# Mutating a minibinder against CheY

The target is a bacterial CheY chemotaxis protein or CheY-like receiver domain.

Target sequence: MKKKLNCILLVDDDDDCNFFHKRLFKQMDCVEKVEIATDGQEALDFLISTNDGKHPQPQIILLDINMPVMNGWEFLDEYEKLEASQKAEILLVMLTTSLNPDDRERAKSHSSVGYFQNKLLQEEQFLELLKVHFPDYF

Starting binder sequence: SVSDEEVRSTVAALARIVDQFFDAGEKKEAVSVAESYLTILAKDMGGSAEYQRLAGELREDARRRYAQQ

All structures and binding effects described here are inferred by computation, not observed in experiments.

## Ala13→Asn + Glu29→Ser + Asp44→Gln

In the starting binder, Ala13 rests against target Asp16 and Phe20, Glu29 hydrogen-bonds to target Asn118 and Gln122, and Asp44 forms a salt bridge with target Arg23. Replacing all three with neutral polar residues gives a variant that ranks far worse. No reliable complex is predicted. Losing polar links at separate sites may be responsible, and the starting sequence remains the working design.

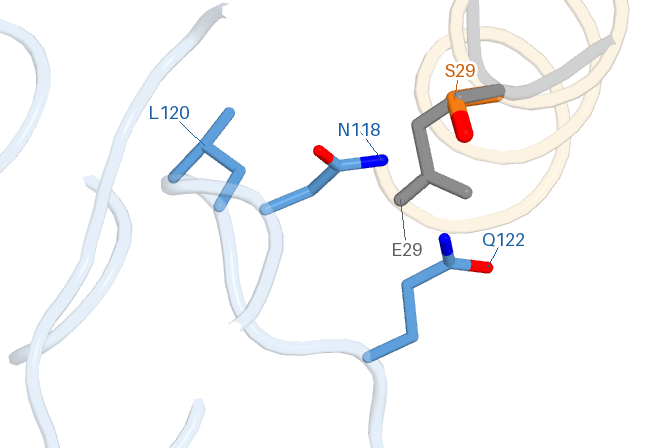
Glu29→Ser near target Asn118, Leu120 and Gln122, overlaid on the earlier pose, with the old side chain gray, the new one orange and target residues blue. Throughout, dashed lines are the polar contacts of just the one model drawn; the text follows the consensus of the predictions, so the two can differ.

## Glu29→Ser + Ile40→Glu

The same serine mutation now accompanies a glutamate at binder position 40, where isoleucine touches target Gln27. Predicted binding is reduced. Ser29 keeps a hydrogen bond to target Asn118 but loses Gln122. Glu40 bonds to target Gln27, yet lies near the target's negatively charged Glu123. Repulsion and the missing bond are both plausible costs.

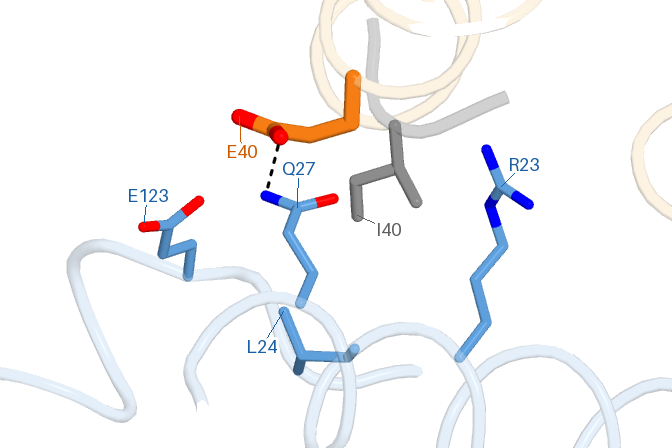
Ile40→Glu among target Arg23, Leu24, Gln27 and Glu123.

## Leu14→Ile + Ile17→Trp

Both positions lie on the binder's first helix and touch target Phe20, with Ile17 also reaching target Asp16, Cys17 and Leu120. The variant comes out far behind in the prediction, with no dependable placement. Tryptophan may be too large for this enclosed spot, although the altered branching at position 14 could also matter.

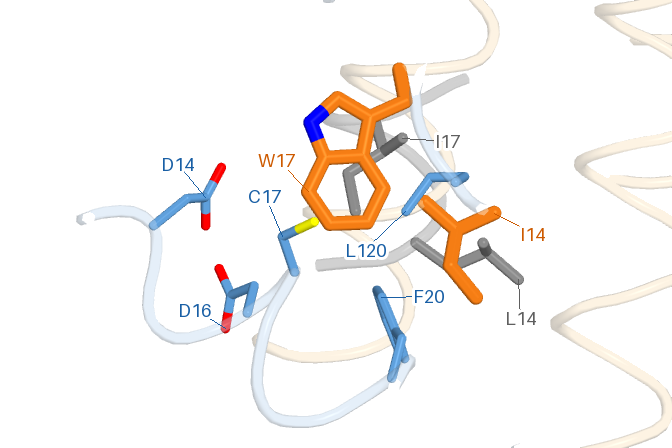
Ile17→Trp and Leu14→Ile beside target Asp16, Cys17, Phe20 and Leu120.

## Leu14→Phe + Arg16→Glu

Binder Leu14, against target Phe20, becomes aromatic, while binder Arg16, salt-bridged to target Asp16, reverses its charge. This pair ranks far worse, and its binding geometry is uncertain. Glutamate would put an acid opposite an acid, and the rigid new ring might crowd its neighbours.

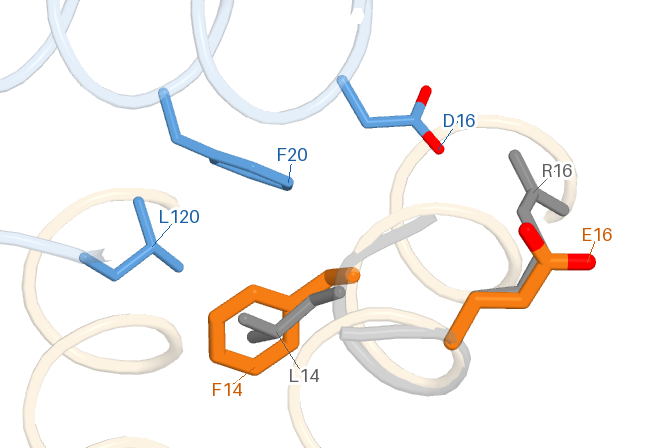
Leu14→Phe and Arg16→Glu overlaid on the earlier pose, near target Asp16, Phe20 and Leu120.

## Leu14→Ile + Ser32→Tyr + Lys43→Ser

On the binder's second helix, Ser32 hydrogen-bonds to target Gln122 and Lys43 lies against target Gln27. Mutating both along with Leu14, which touches target Phe20, greatly reduces predicted binding. Without a trustworthy complex the cause stays open, though isoleucine at position 14 now appears in two poorly ranked variants.

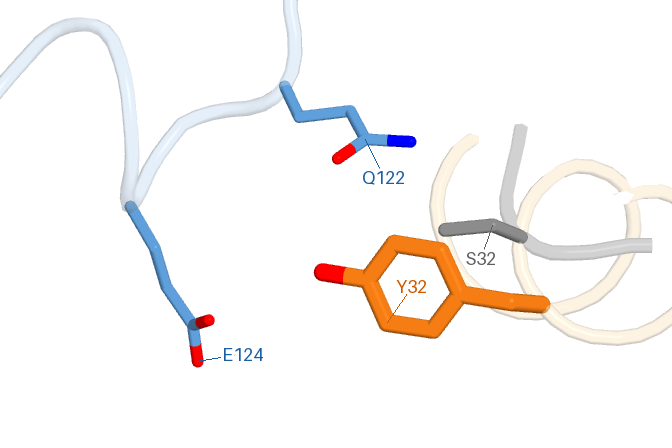
Ser32→Tyr beside target Gln122 and Glu124.

## Ile17→Val + Ile at Glu26 (Glu26→Ile)

Binder Ile17, nestled among target Asp16, Cys17, Phe20 and Leu120, is shortened by one carbon. Glu26, in the binder's loop, hydrogen-bonds to the backbone of target Leu99 and becomes hydrophobic. The variant is predicted to bind more tightly and becomes the working design.

Val17 keeps the same neighbours, while Ile26 trades the hydrogen bond for packing against target Thr97 and Leu99. Binder Tyr37 gains contact with target Leu24, although some packing on target Asn118 and Arg23 is lost. An easier fit at position 17 or the new loop packing could explain the gain.

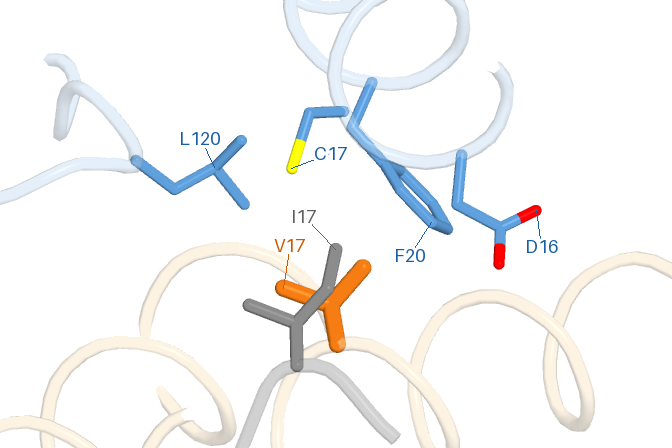
Ile17→Val among target Asp16, Cys17, Phe20 and Leu120.

## Val33→Tyr + Ile40→Ser

In the new working design, Val33 touches target Leu120 and Gln122, and Ile40 touches target Leu24 and Gln27. With the first enlarged and the second made small and polar, the binder ranks far worse. No convincing bound arrangement emerges. Tyrosine may obstruct the helix's approach, while serine would leave target Leu24 less covered.

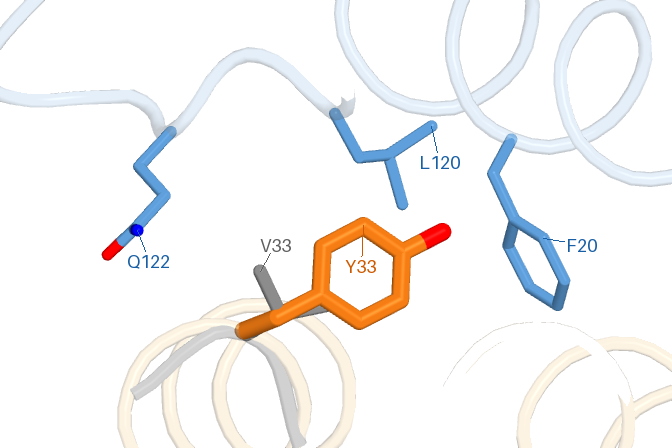
Val33→Tyr overlaid on the earlier pose, near target Phe20, Leu120 and Gln122.

## Leu14→Trp + Phe21→Asp + Glu29→Leu

Binder Leu14 contacts target Phe20, Phe21 lies against target Thr97 and Lys119, and Glu29 hydrogen-bonds to target Asn118. After these three mutations, predicted binding is sharply reduced and the binder cannot be placed reliably. Tryptophan's bulk, aspartate's charge and the leucine side chain's inability to hydrogen-bond are all possible causes.

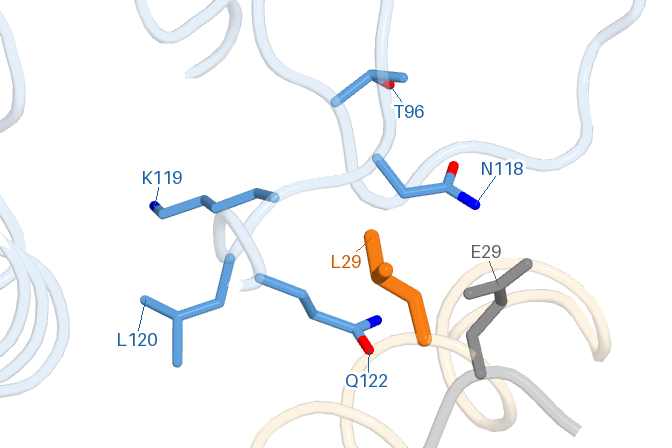
Glu29→Leu overlaid on the earlier pose, near target Asn118, Lys119, Leu120 and Gln122.

## Gln20→Ala + Gly25→Phe + Ser36→Tyr

Alanine replaces binder Gln20, a hydrogen-bond partner of target Asp14. Aromatic residues replace Gly25, which grazes target Leu99, and Ser36, which touches target Gln122. The combination comes out behind in the prediction.

Tyr36 reaches target Leu24 and bonds to the backbone of target Glu123, but Phe25 adds almost no contact. The Asp14 bond disappears, as does binder Val33's packing on target Leu120. These losses seem to outweigh the gains.

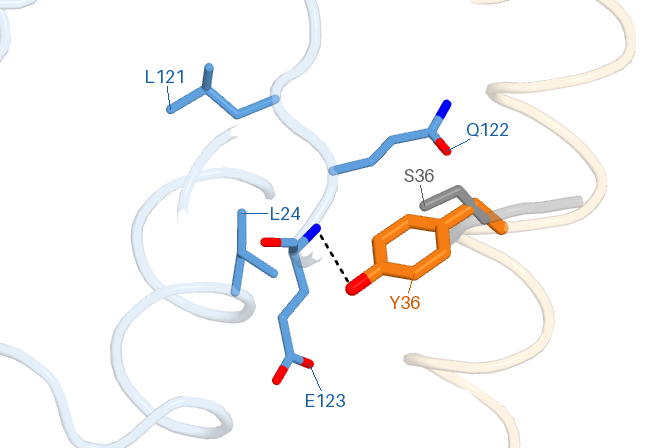
Ser36→Tyr beside target Leu24, Leu121, Gln122 and Glu123.

## Leu14→Phe + Phe21→Trp

Two binder side chains grow: Leu14, beside target Phe20, and Phe21, beside target Thr97 and Lys119. The result ranks far worse. Phe14 still meets target Phe20, and Trp21 touches target Leu120 and bonds to the backbone of Lys119. Binder Ser36 leaves target Gln122, but the contacts alone do not explain so large a drop.

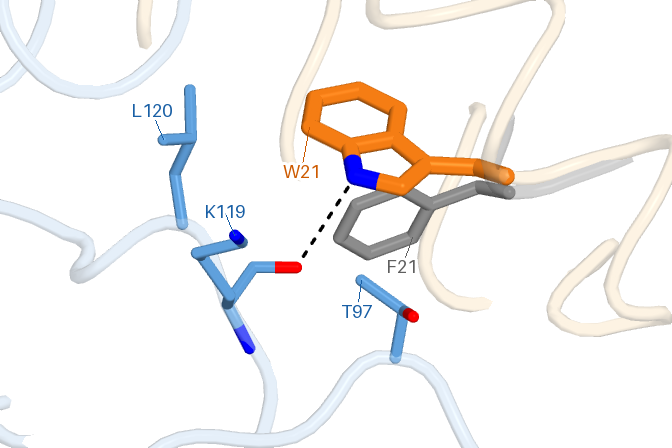
Phe21→Trp near target Thr97, Lys119 and Leu120.

## Ala13→Tyr + Ile26→Asn + Lys43→Leu

In the working design, Ala13 touches target Phe20, Ile26 meets target Thr97 and Leu99, and Lys43 meets target Gln27. With all three replaced, predicted binding is essentially unchanged, and the mutations are not kept.

Tyr13 hydrogen-bonds to target Asp14 and spreads over target Asp16 and Phe20, whereas Asn26 and Leu43 hardly reach the target. Binder Arg16 also loses its salt bridge. Gains and losses may cancel, and position 13 evidently can hold a large residue in the model.

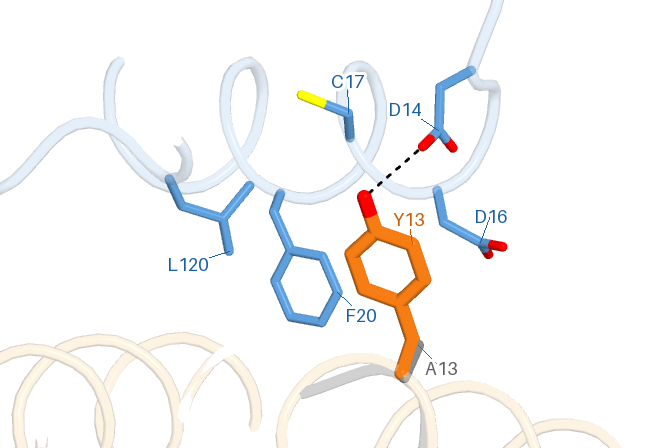
Ala13→Tyr near target Asp14, Asp16 and Phe20, with the old binder overlaid on the new pose.

## Ser36→Asn + Tyr37→Gln + Ile40→Thr

Binder Tyr37 packs against target Phe20, Leu24, Leu120 and Leu121, and bonds to the Leu121 backbone. It is mutated with Ser36, next to target Gln122, and Ile40, next to target Leu24 and Gln27. This variant is predicted to bind much more weakly.

Gln37 retains the backbone bond and the Phe20 contact but no longer packs against the leucines, and Thr40 touches target Glu123 in place of its former partners. Lost hydrophobic coverage is the likely cost.

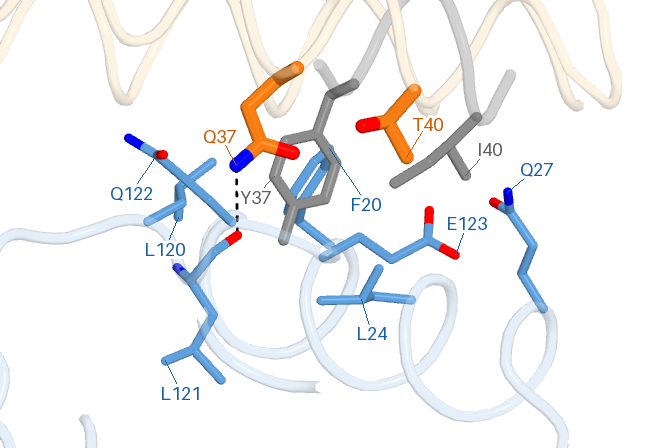
Tyr37→Gln and Ile40→Thr with target Phe20, Leu24, Gln27, Leu120, Leu121 and Glu123.

## Gln20→His + Gly25→Ile

Histidine replaces binder Gln20, which bonds to target Asp14, and isoleucine replaces loop Gly25, at the fringe of target Leu99. The pair ranks far worse. His20 loses the hydrogen bond, and neither new residue makes much contact. Glycine permits backbone angles that isoleucine disfavours, so loop strain may add to that loss.

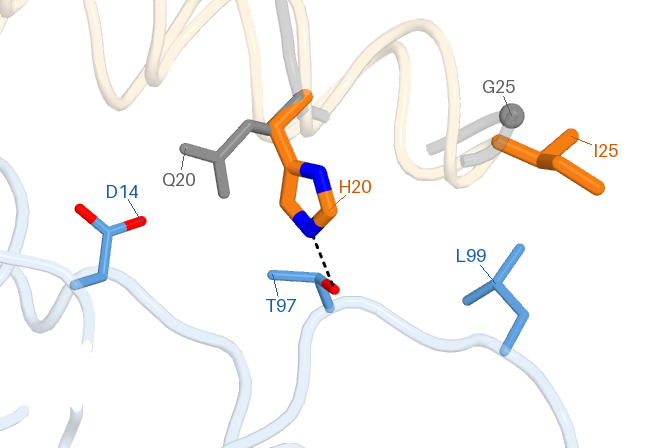
Gln20→His and Gly25→Ile near target Asp14, Thr97 and Leu99.

## Leu14→Met + Phe21→Gln + Met45→Arg

Binder Leu14 sits on target Phe20 and Phe21 on target Thr97 and Lys119, while Met45 only brushes target Arg23. Changing them together puts the variant far behind in the prediction, without a credible complex. Arg45 could repel target Arg23, or flexible methionine may fill position 14 less well. The effect of Gln21 cannot be separated from these.

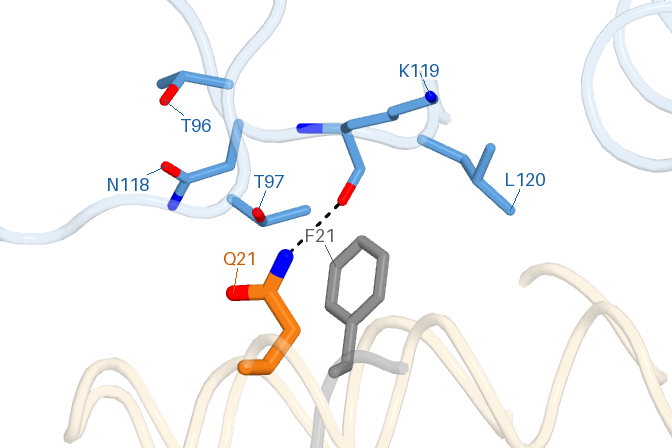
Phe21→Gln near target Thr97, Asn118, Lys119 and Leu120.

## Phe21→Asn + Ile26→Glu + Ile40→Leu

Binder Phe21, against target Thr97 and Lys119, becomes a small amide. Ile26, against target Thr97 and Leu99, reverts to glutamate, and Ile40, against target Leu24 and Gln27, changes its branching. Predicted binding is improved, so all three mutations join Val17 in the working design.

Asn21 and Glu26 hydrogen-bond to the target backbone at Lys119 and Leu99, respectively. Leu40 keeps its predecessor's partners and adds target Arg23, which binder Leu41 also regains, though Val17 loses target Phe20. The backbone bonds and leucine's broader packing and good helix propensity may all help, but no single mutation can be credited.

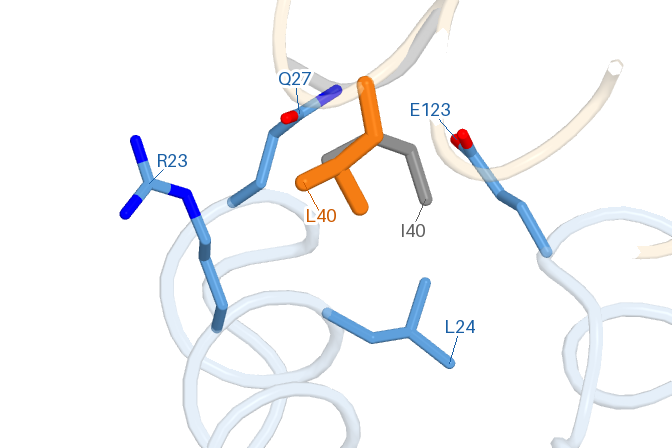
Ile40→Leu among target Arg23, Leu24, Gln27 and Glu123.

## Glu26→Phe + Tyr37→Gln

Binder Glu26 now touches target Ser98 and bonds to Leu99, while Tyr37 covers target Phe20, Leu120 and Leu121 and bonds to the last. With both replaced, the variant ranks far worse. Phe26 lies against target Thr97 and Ser98, Gln37 retains only target Leu120, and both backbone bonds vanish. A second large drop involving Gln37 suggests that the tyrosine matters, though neither variant isolates it.

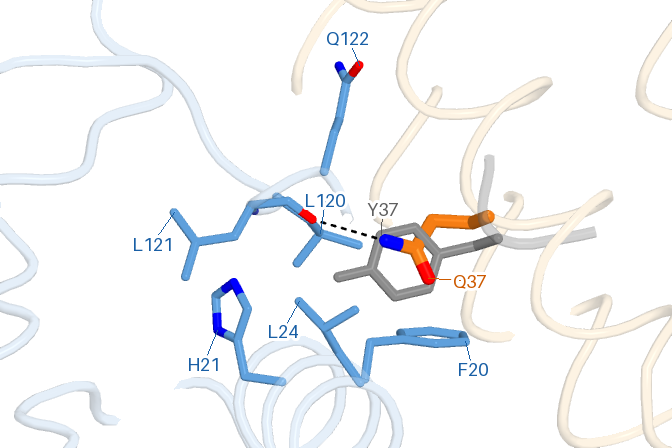
Tyr37→Gln near target Phe20, Leu24, Leu120 and Leu121.

## Ala13→Glu + Ala24→Arg + Ser36→Arg

Charged side chains replace three small binder residues: Ala13 at target Asp16 and Phe20, Ala24 at target Ser98, and Ser36 at target Gln122. Predicted binding is greatly reduced, and the bound geometry is unresolved. Since tyrosine is accommodated at position 13, repulsion from target Asp14 and Asp16 seems likelier than crowding there. The long arginines may also fit poorly.

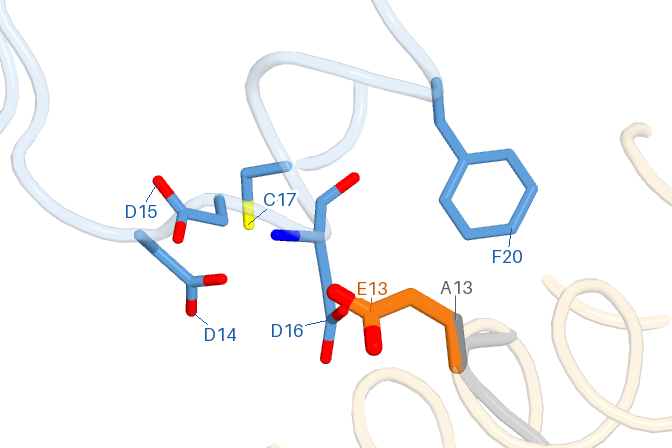
Ala13→Glu overlaid on the earlier pose, near target Asp14, Asp15, Asp16 and Phe20.

## Ser36→Ala + Leu40→Met

Binder Ser36, beside target Gln122, loses its hydroxyl, and methionine replaces Leu40 against target Arg23, Leu24 and Gln27. The variant ranks about level with the working design, which is retained. Both new residues keep the same partners, suggesting that the hydroxyl is dispensable and that methionine can stand in for leucine here.

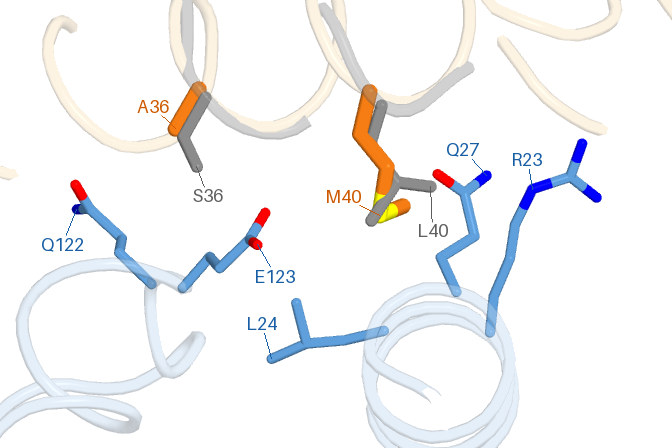
Leu40→Met and Ser36→Ala beside target Arg23, Leu24, Gln27 and Gln122.

## The resulting design and the target's preferences

The best design overall carries Ile17→Val + Phe21→Asn + Ile40→Leu. It ranks far better than the start, and its interface is predicted with confidence.

Final binder sequence: SVSDEEVRSTVAALARVVDQNFDAGEKKEAVSVAESYLTLLAKDMGGSAEYQRLAGELREDARRRYAQQ

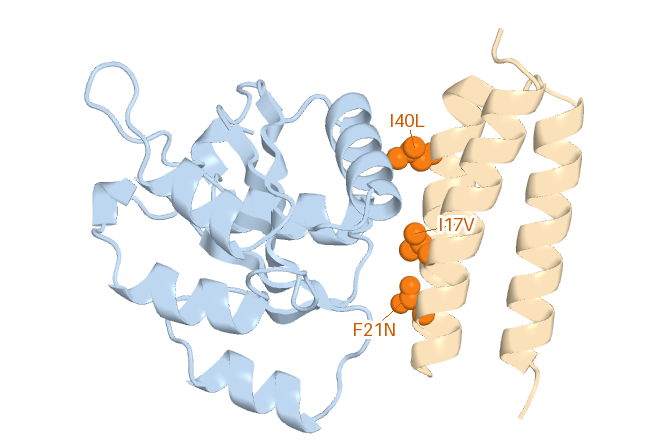
The whole final complex, with the target pale blue, the binder pale orange and side chains that differ from the start as orange spheres.

The predictions favor a hydrophobic centre covering target Phe20, Leu24, Leu120 and Leu121. The binder supplies it through Leu14, compact aliphatic residues at 17 and 33, leucine or methionine at 40, and Tyr37, which combines ring packing with a bond to the target backbone. Binder Thr10, Ala13 and Leu41 complete the cover of target Phe20.

Around this centre, they favor matched polar groups. Binder Asn21 and Glu26 bond to the target backbone, Gln20 to target Asp14, and Glu29 and Ser32 to target Gln122. Binder Arg16 and Asp44 pair with target Asp16 and Arg23, respectively. Position 26 also accepts isoleucine, while the better-ranked designs keep glycine at 25 and a small residue at 36.

The predictions argue against acids at binder positions 13, 16 and 40, which lie near target acids, against large aromatics at 17 and 33, and against replacing Leu14 or Tyr37. Because every variant combines mutations, each of these preferences remains an inference.